# Side-chain replacements in a minibinder against a phage tail assembly chaperone

The target is a phage tail assembly chaperone from Pseudoxanthomonas, or possibly one domain of it: MRISDLHPGDRFKADVTIPLIGASPTTRTLTFRYRDKPALKLFVEKMEQLDDLQMVQEVVLGWDLEDEFTPENIRTFLDHVPEAALCILRTYMRESGLKVPANI

The starting design is a 69-residue minibinder with three helices: MSEFIDIRDAAQDDDGDIDELREVIKKLLARLEERRRKNGRPSTVAEEFLIELLDSLDDYVEEKRKRKR

A model of the two together, with the target as the first chain:
């Protein structure tokens, strides 16, 4: 067994609950890019350079929507669901292990 | 303002890593604010998240200080 065999791989799946305007929130399973702790810190530094579409493309590799996962469809999704990008980023950072302390 | 992401498990023995992350975020936000001021552009989702993250880290430091009493 090599050290590389202990990695979770290059991606992971997690559920994102996304509020919808005029409807109940929906939960979708997204496939996220795995980043280890050093890579995640570099990603935080990169965030200042990213708009919302670029951020989604950096962290999401796929989704469970019927639509094909393409930049054009991602843009349409973000246009229709304005809060989706923030929900995606929150879930990504939480699930990637950069957990922010709860206010307890 | 009360819901925060938990980094307790990842940063248990790395208080220096928490301080480093806070400083990185502060620098990023300062540059983002200056760019927004100069260009008149709205904030991005990444900026909104970084503000939330910094607030959560600040709250964590304050809570840890209070518990040490």
């Amino acid at each position: 067994m090599r050290i590389s065999d202990l990695h979770p791989g290059d991606r992971f799946k997690a559920d994102v609950t996304i509020p919808l305007i005029g409807a109940s929130p929906t939960t979708r399973t997204l496939t996220f890019r795995y980043r280890d702790k050093p890579a995640l810190k570099l990603f935080v530094e990169k965030m200042e350079q990213l708009d919302d579409l670029q951020m989604v493309q950096e962290v999401v590799l796929g989704w469970d929507l019927e639509d094909e996962f393409t930049p054009e469809n991602i843009r349409t999704f973000l246009d229709h669901v304005p809060e989706a990008a923030l929900c995606i980023l929150r879930t990504y950072m939480r699930e990637s292990g950069l957990k922010v302390p709860a206010n307890i | 303002m009360s819901e925060f992401i938990d980094i307790r498990d990842a940063a248990q023995d790395d208080d220096g890593d928490i301080d480093e992350l806070r400083e990185v975020i502060k620098k990023l936000l300062a540059r983002l604010e200056e760019r927004r001021r100069k260009n008149g552009r709205p904030s991005t989702v990444a900026e909104e998240f970084l503000i939330e993250l910094l607030d959560s880290l600040d709250d964590y430091v304050e809570e840890k200080r209070k518990r040490k009493r």

The site combines a hydrophobic helical surface (Val44, Met47, Ala85, Leu86, Leu89, Met93), several charged residues (Lys37, Lys41, Glu48, Arg90) and a largely nonpolar loop around Val100. The binder's third helix covers much of the hydrophobic surface, while its second lies against target Val44, Glu45 and Glu48. All structures and binding outcomes described here come from computation, not measurement. Each step modifies the parent sequence, meaning the best design up to that point.

## 1. I25L/R31Y

I25L/R31Y is expected to reduce affinity sharply. In the parent sequence, Arg31 forms a salt bridge with target Glu48, and Ile25 grazes target Val44. The variant cannot be placed reliably. Losing the charge pair is a plausible cause, although the two replacements are not separated.

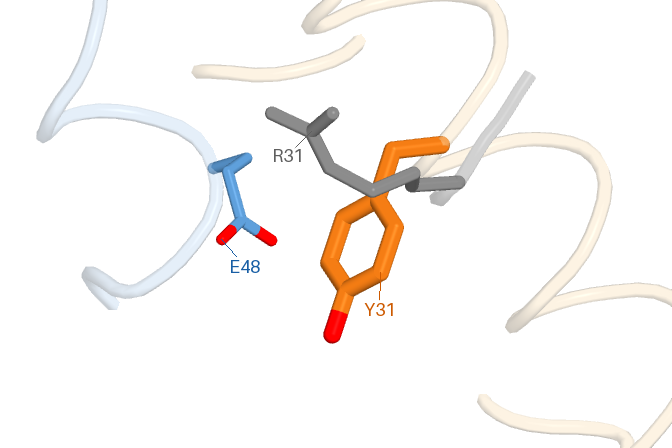
R31Y beside target Glu48, with the old side chain gray, the new one orange and the target blue. These views use one predicted model apiece and draw its polar contacts as dashes; the text counts only contacts that most of the models share.

## 2. R8E/R31F

R8E/R31F comes out far behind in the prediction. Binder Arg8 has no stable contact to lose, whereas phenylalanine cannot reproduce the bridge from Arg31 to target Glu48. No dependable complex emerges, and the shared loss in these two steps suggests that position 31 needs its positive charge.

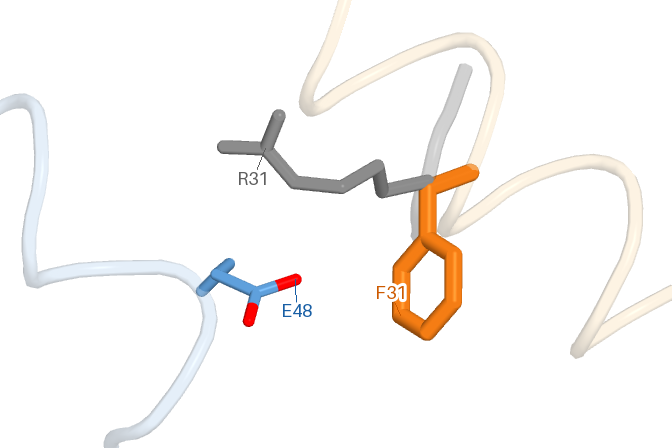
R31F beside target Glu48.

## 3. I5Y/L28F

Predicted affinity falls with I5Y/L28F. Binder Ile5 originally rests against target Lys99 and Val100, and Leu28 against target Val44, Glu45 and Glu48. An aromatic ring might crowd either spot, but the variant's placement is too uncertain to tell.

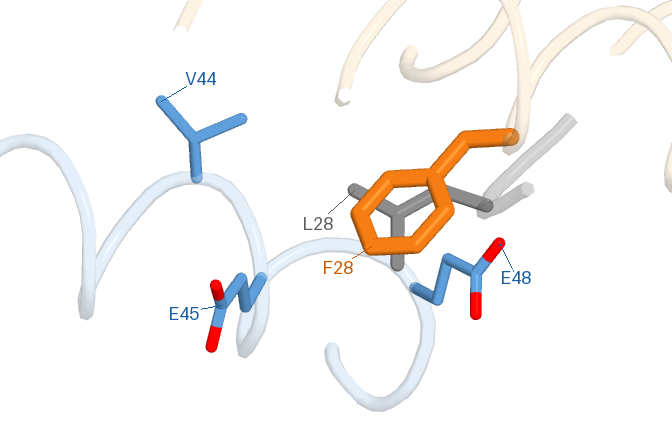
L28F with target Val44, Glu45 and Glu48.

## 4. E48L/F49E

With E48L/F49E, predicted affinity drops steeply. The binder's own Glu48 only brushes target Leu86, but its Phe49 sits among target Met47, Leu89, Arg90 and Met93. The variant has no reliable binding mode, probably because a carboxylate is costly to bury in this mostly hydrophobic patch.

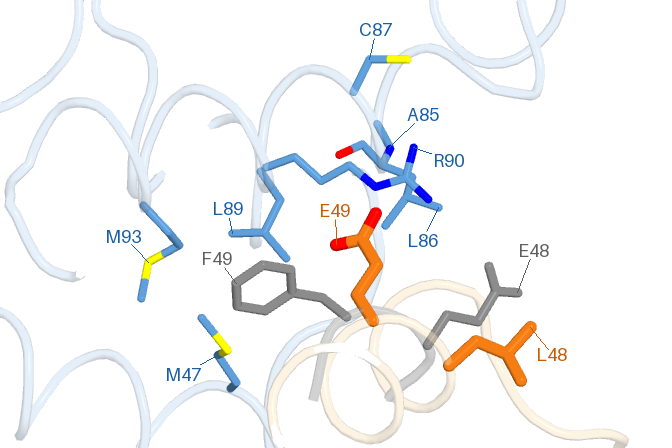
E48L/F49E overlaid on the earlier pose, with target residues including Met47, Leu86, Leu89, Arg90 and Met93.

## 5. I7Q/S56T

I7Q/S56T leaves predicted affinity about the same. Binder position 7 gives up faint contacts with target Leu98 and Lys99, and position 56 moves from target Val100 to Pro101 as the binder shifts. These contacts appear marginal or interchangeable, and neither replacement is kept.

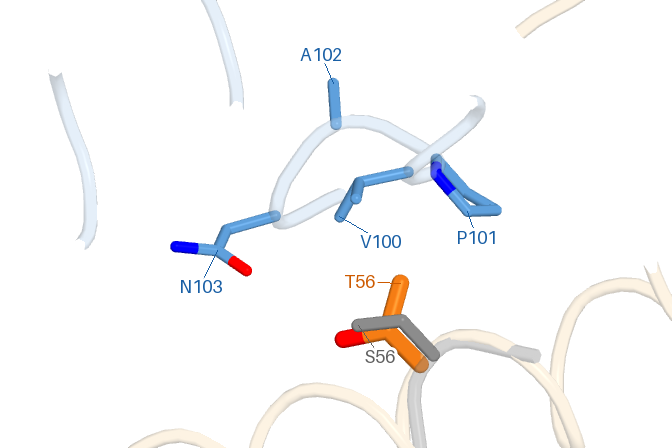
S56T with target Val100, Pro101, Ala102 and Asn103.

## 6. I7F/L32R

I7F/L32R comes out roughly level in the prediction. Binder Phe7 settles against target Leu98, but Arg32 makes less contact with target Glu48 than leucine does, and Ser56 loses its packing against target Val100. The gain and losses may cancel. The starting design remains the parent sequence.

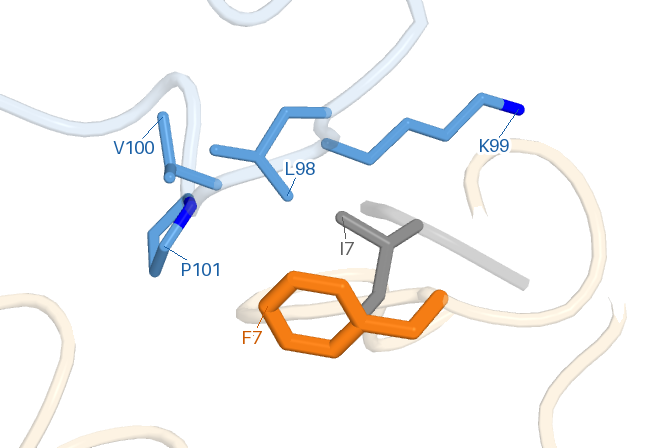
I7F with target Leu98, Lys99, Val100 and Pro101.

## 7. K64R

K64R is expected to enhance affinity and is carried forward. Neither lysine nor arginine engages the target steadily here. The binder shifts and its Val24 loses contact with target Glu45, so the contacts do not explain the gain.

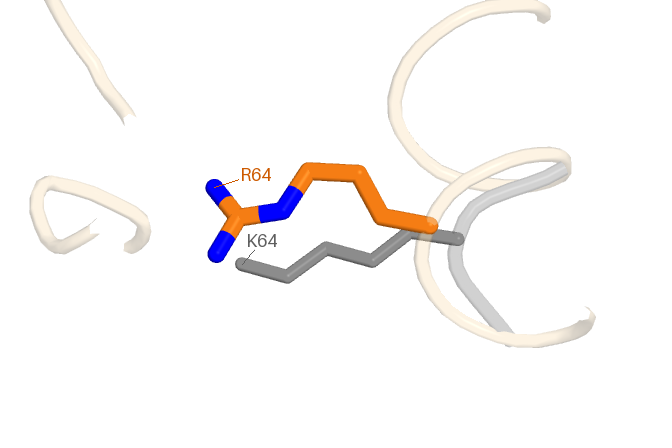
K64R with the old binder overlaid on the new pose and no target residue near enough to draw.

## 8. Q12R/F49Y

Predicted affinity rises with Q12R/F49Y, and both replacements enter the parent sequence. Binder Phe49 by now contacts target Met47, Leu89 and Met93, and Tyr49 keeps these while recovering target Arg90. The pose also adjusts, bringing binder Tyr60 against target Val100. Tyrosine plausibly suits a hydrophobic patch with a polar edge. Position 12 has no steady contact before or after, but its contribution cannot be excluded.

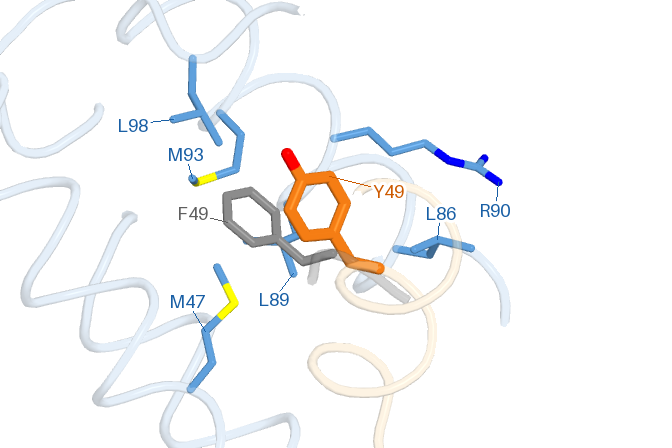
F49Y with target residues including Met47, Leu89, Arg90 and Met93.

## 9. I5Y/R69Q

I5Y/R69Q comes out ahead in the prediction and is retained. Neither position contacts the target consistently in either design, leaving the gain unexplained. The result casts suspicion on L28F in step 3, although binder Ile5 is still at the interface in that earlier pose.

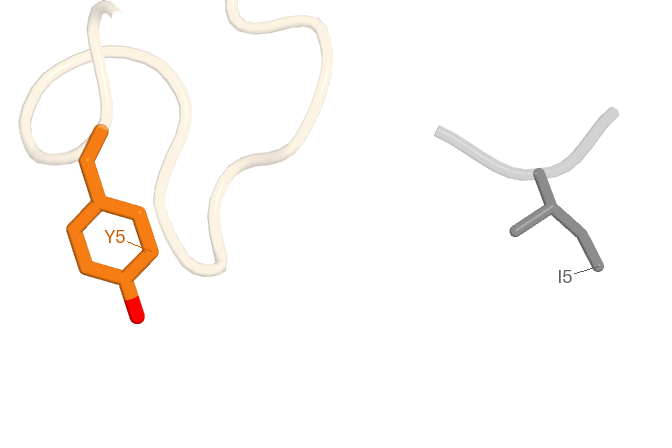
I5Y with the old binder overlaid on the new pose and no target residue within drawing range.

## 10. R8I/L50E/S56P

R8I/L50E/S56P raises predicted affinity and gives the new parent sequence. Unlike the arginine it replaces, binder Ile8 lies against target Leu98 and Val100, a natural hydrophobic match. Pro56 meets target Ile104, where serine only skims target Val100. Glu50 preserves leucine's contact with target Met47 and adds target Glu48, though the proximity of like charges may carry a cost.

The binder also repositions. In its first helix, Phe4 gains target Val44 and Tyr5 gains target Lys37 and Leu40. In its second, Leu21 leaves target Leu98 and Leu28 leaves target Val44 and Glu45. Greater use of the first helix may underlie the improvement, but no single replacement can be credited.

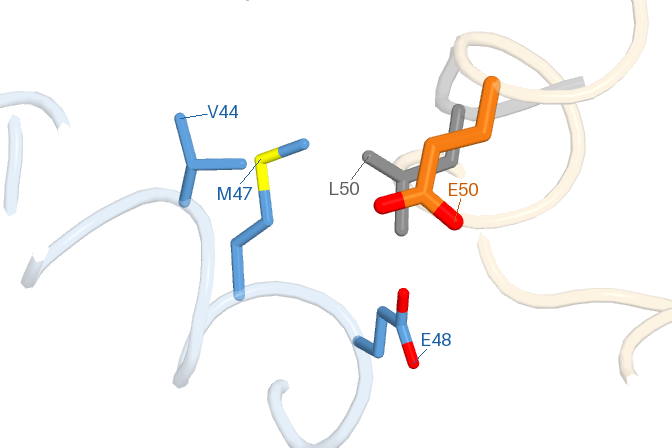
L50E with target Val44, Met47 and Glu48.

## 11. M1G/L53Q

M1G/L53Q is expected to reduce affinity greatly. In the parent sequence, Met1 makes a backbone hydrogen bond to target Glu45, and Leu53 covers target Val100. Glycine may loosen the terminus, and glutamine is a polar partner for valine. Without a trustworthy model of the complex, either explanation is possible.

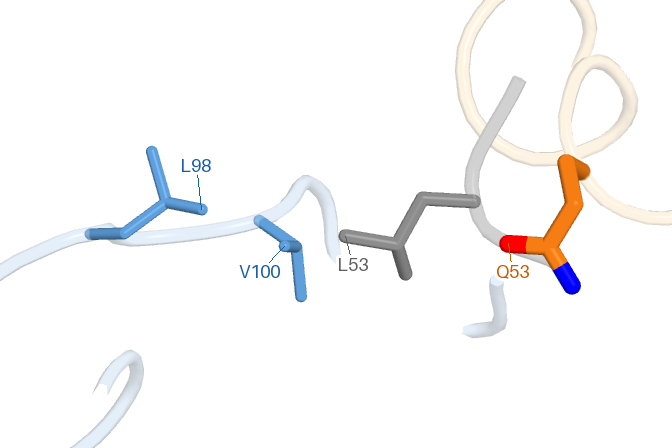
L53Q overlaid on the earlier pose, with target Leu98 and Val100.

## 12. E20R/E50A

The prediction puts E20R/E50A far behind. Binder Glu20 has no lasting target contact, while Glu50 lies against target Met47 and Glu48. Alanine removes the like-charge pairing, yet the variant finds no well-defined orientation. Position 50 may need the reach that leucine and glutamate share, or the charge reversal at position 20 may be responsible.

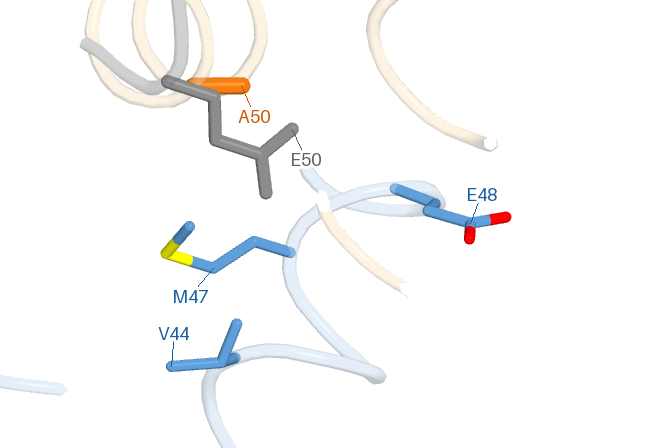
E50A with target Val44, Met47 and Glu48.

## 13. M1G

M1G alone lowers predicted affinity sharply. Glycine could in principle keep the backbone hydrogen bond to target Glu45, but the binder no longer docks convincingly, perhaps because its terminus is more flexible. This replacement is enough to account for step 11, which therefore says little about L53Q.

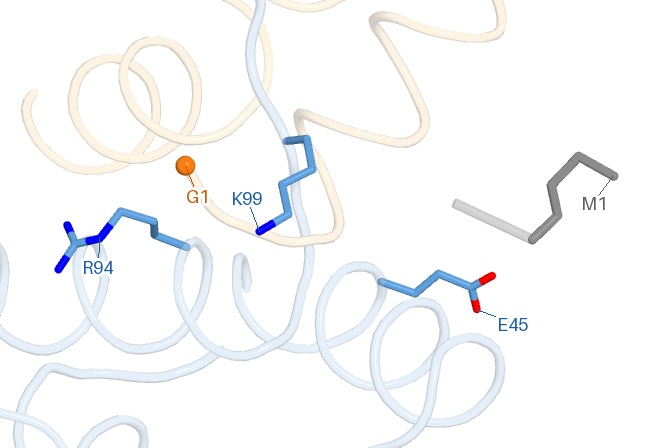
M1G overlaid on the earlier pose, with target Glu45, Arg94 and Lys99.

## 14. E3S/T44P

A large fall in predicted affinity follows E3S/T44P. Binder Glu3 has no steady partner on the target, and Thr44 only lightly meets target Glu48 and Leu50. The variant's position is unresolved. Proline might distort the loop before the third helix, but the contacts offer no clear explanation.

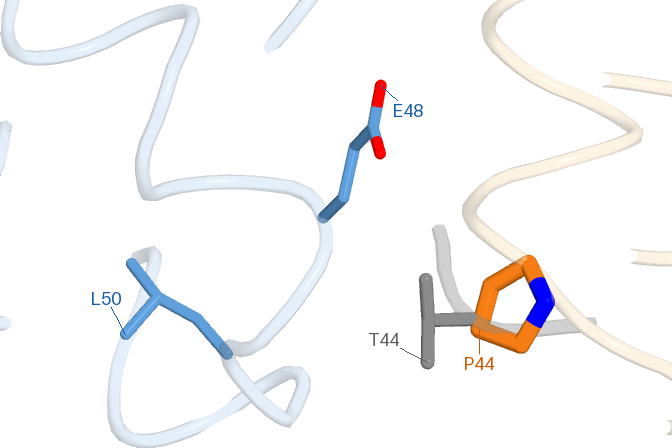
T44P overlaid on the earlier pose, with target Glu48 and Leu50.

## 15. I25V/V45A/L53Q

I25V/V45A/L53Q trails the parent sequence by a wide margin in the prediction. Binder Ile25 makes no stable contact, but Val45 nestles among target Asp52, Ala85, Leu86 and Leu89, and Leu53 meets target Val100. Reduced hydrophobic packing at either site could explain why no reliable complex is obtained.

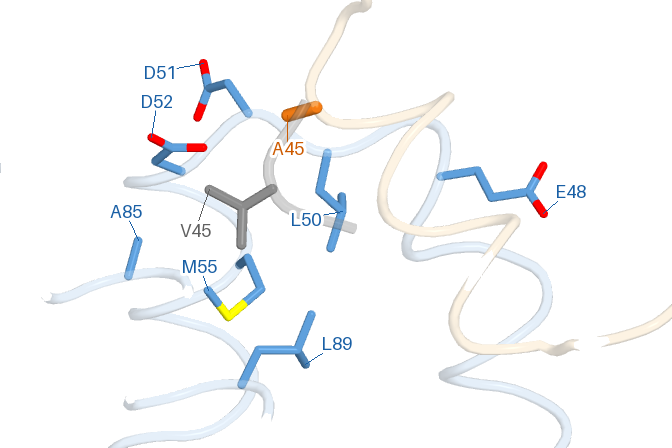
V45A overlaid on the earlier pose, with target residues including Asp52, Met55, Ala85 and Leu89.

## 16. F4L/V45A

Predicted affinity falls steeply with F4L/V45A. Binder Leu4 lacks phenylalanine's contact with target Val44. Ala45 keeps target Ala85 and Leu86 and makes a backbone hydrogen bond to target Asp52, but no longer reaches Leu89.

Elsewhere, binder Met1 and Tyr5 move onto target Val44, and binder Glu48 onto target Leu86. However, Tyr5 leaves target Lys37, and the salt bridges from binder Asp6 to target Lys41 and binder Asp9 to target Lys37 disappear. One or both smaller side chains thus seem to unsettle the wider interface.

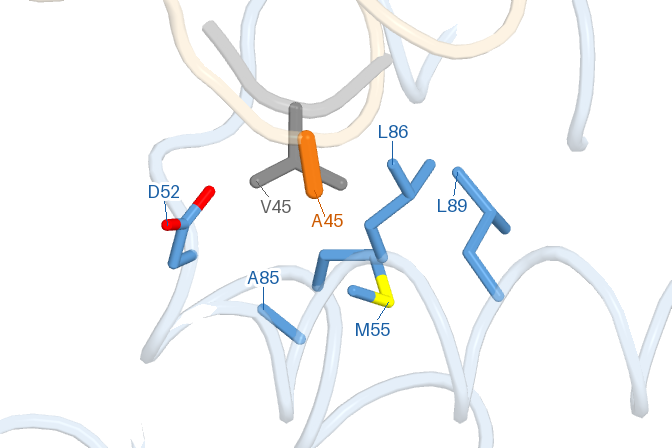
V45A with target Asp52, Met55, Ala85, Leu86 and Leu89.

## 17. E3S/E63A

E3S/E63A is expected to reduce affinity severely. Neither binder glutamate holds a steady target contact, so direct interactions do not explain why the variant cannot be placed with confidence. E3S also occurs in step 14, suggesting an indirect role for Glu3, but it is never tested alone.

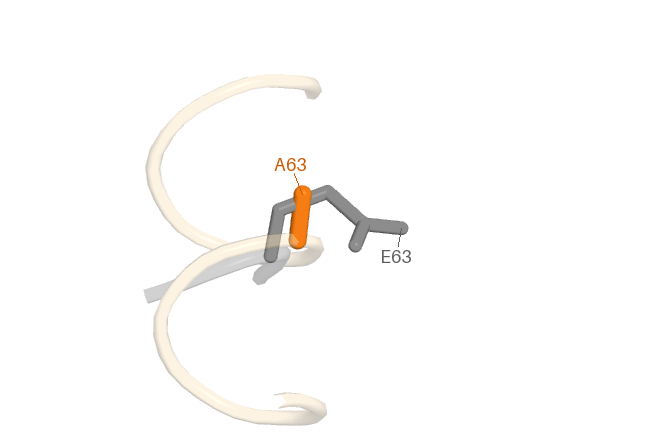
E63A overlaid on the earlier pose, with no target residue close enough to draw.

## The resulting design and the target's preferences

The best design overall is the parent sequence established in step 10: MSEFYDIIDAARDDDGDIDELREVIKKLLARLEERRRKNGRPSTVAEEYEIELLDPLDDYVEERRKRKQ

It carries I5Y/R8I/Q12R/F49Y/L50E/S56P/K64R/R69Q, has a confidently modelled interface, and comes out far ahead of the starting design in the prediction.

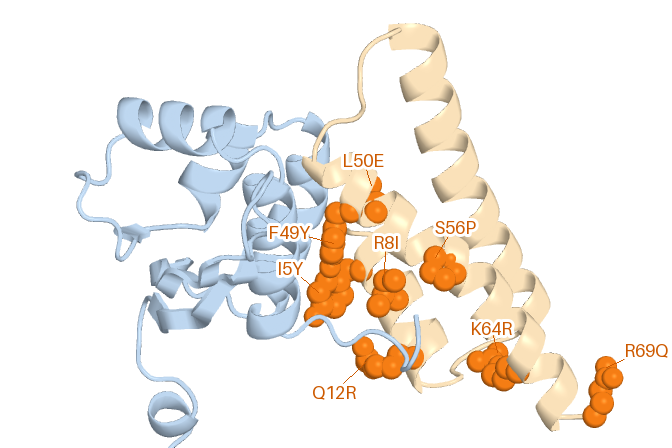
The final complex, with the target pale blue, the binder pale orange and side chains that differ from the start as orange spheres.

The predictions favor a binder that covers both the target's hydrophobic helical surface and its loop. On the helices, this means an aromatic residue at binder position 49 against target Met47, Leu89 and Met93, valine's bulk at 45, and a side chain at 50 long enough to reach target Met47. Aromatic residues at binder positions 4 and 5 extend the coverage to target Val44 and Leu40. Along the loop, binder Ile8, Leu53, Pro56, Leu57 and Tyr60 supply nonpolar surface for target Leu98, Val100, Pro101 and Ile104.

Around this core, the favored design pairs binder Arg31 and Arg35 with target Glu48, and binder Asp6, Asp9 and Glu52 with target Lys41, Lys37 and Arg90, respectively. Binder Met1 hydrogen-bonds through its backbone to target Glu45, and Arg12 to the backbone of target Lys99.

The predictions most directly disfavor glycine at binder position 1. On evidence from combined replacements only, they also argue against aromatics at 28 or 31, a negative charge at 49, smaller side chains at 4 or 45, alanine at 50 and serine at 3.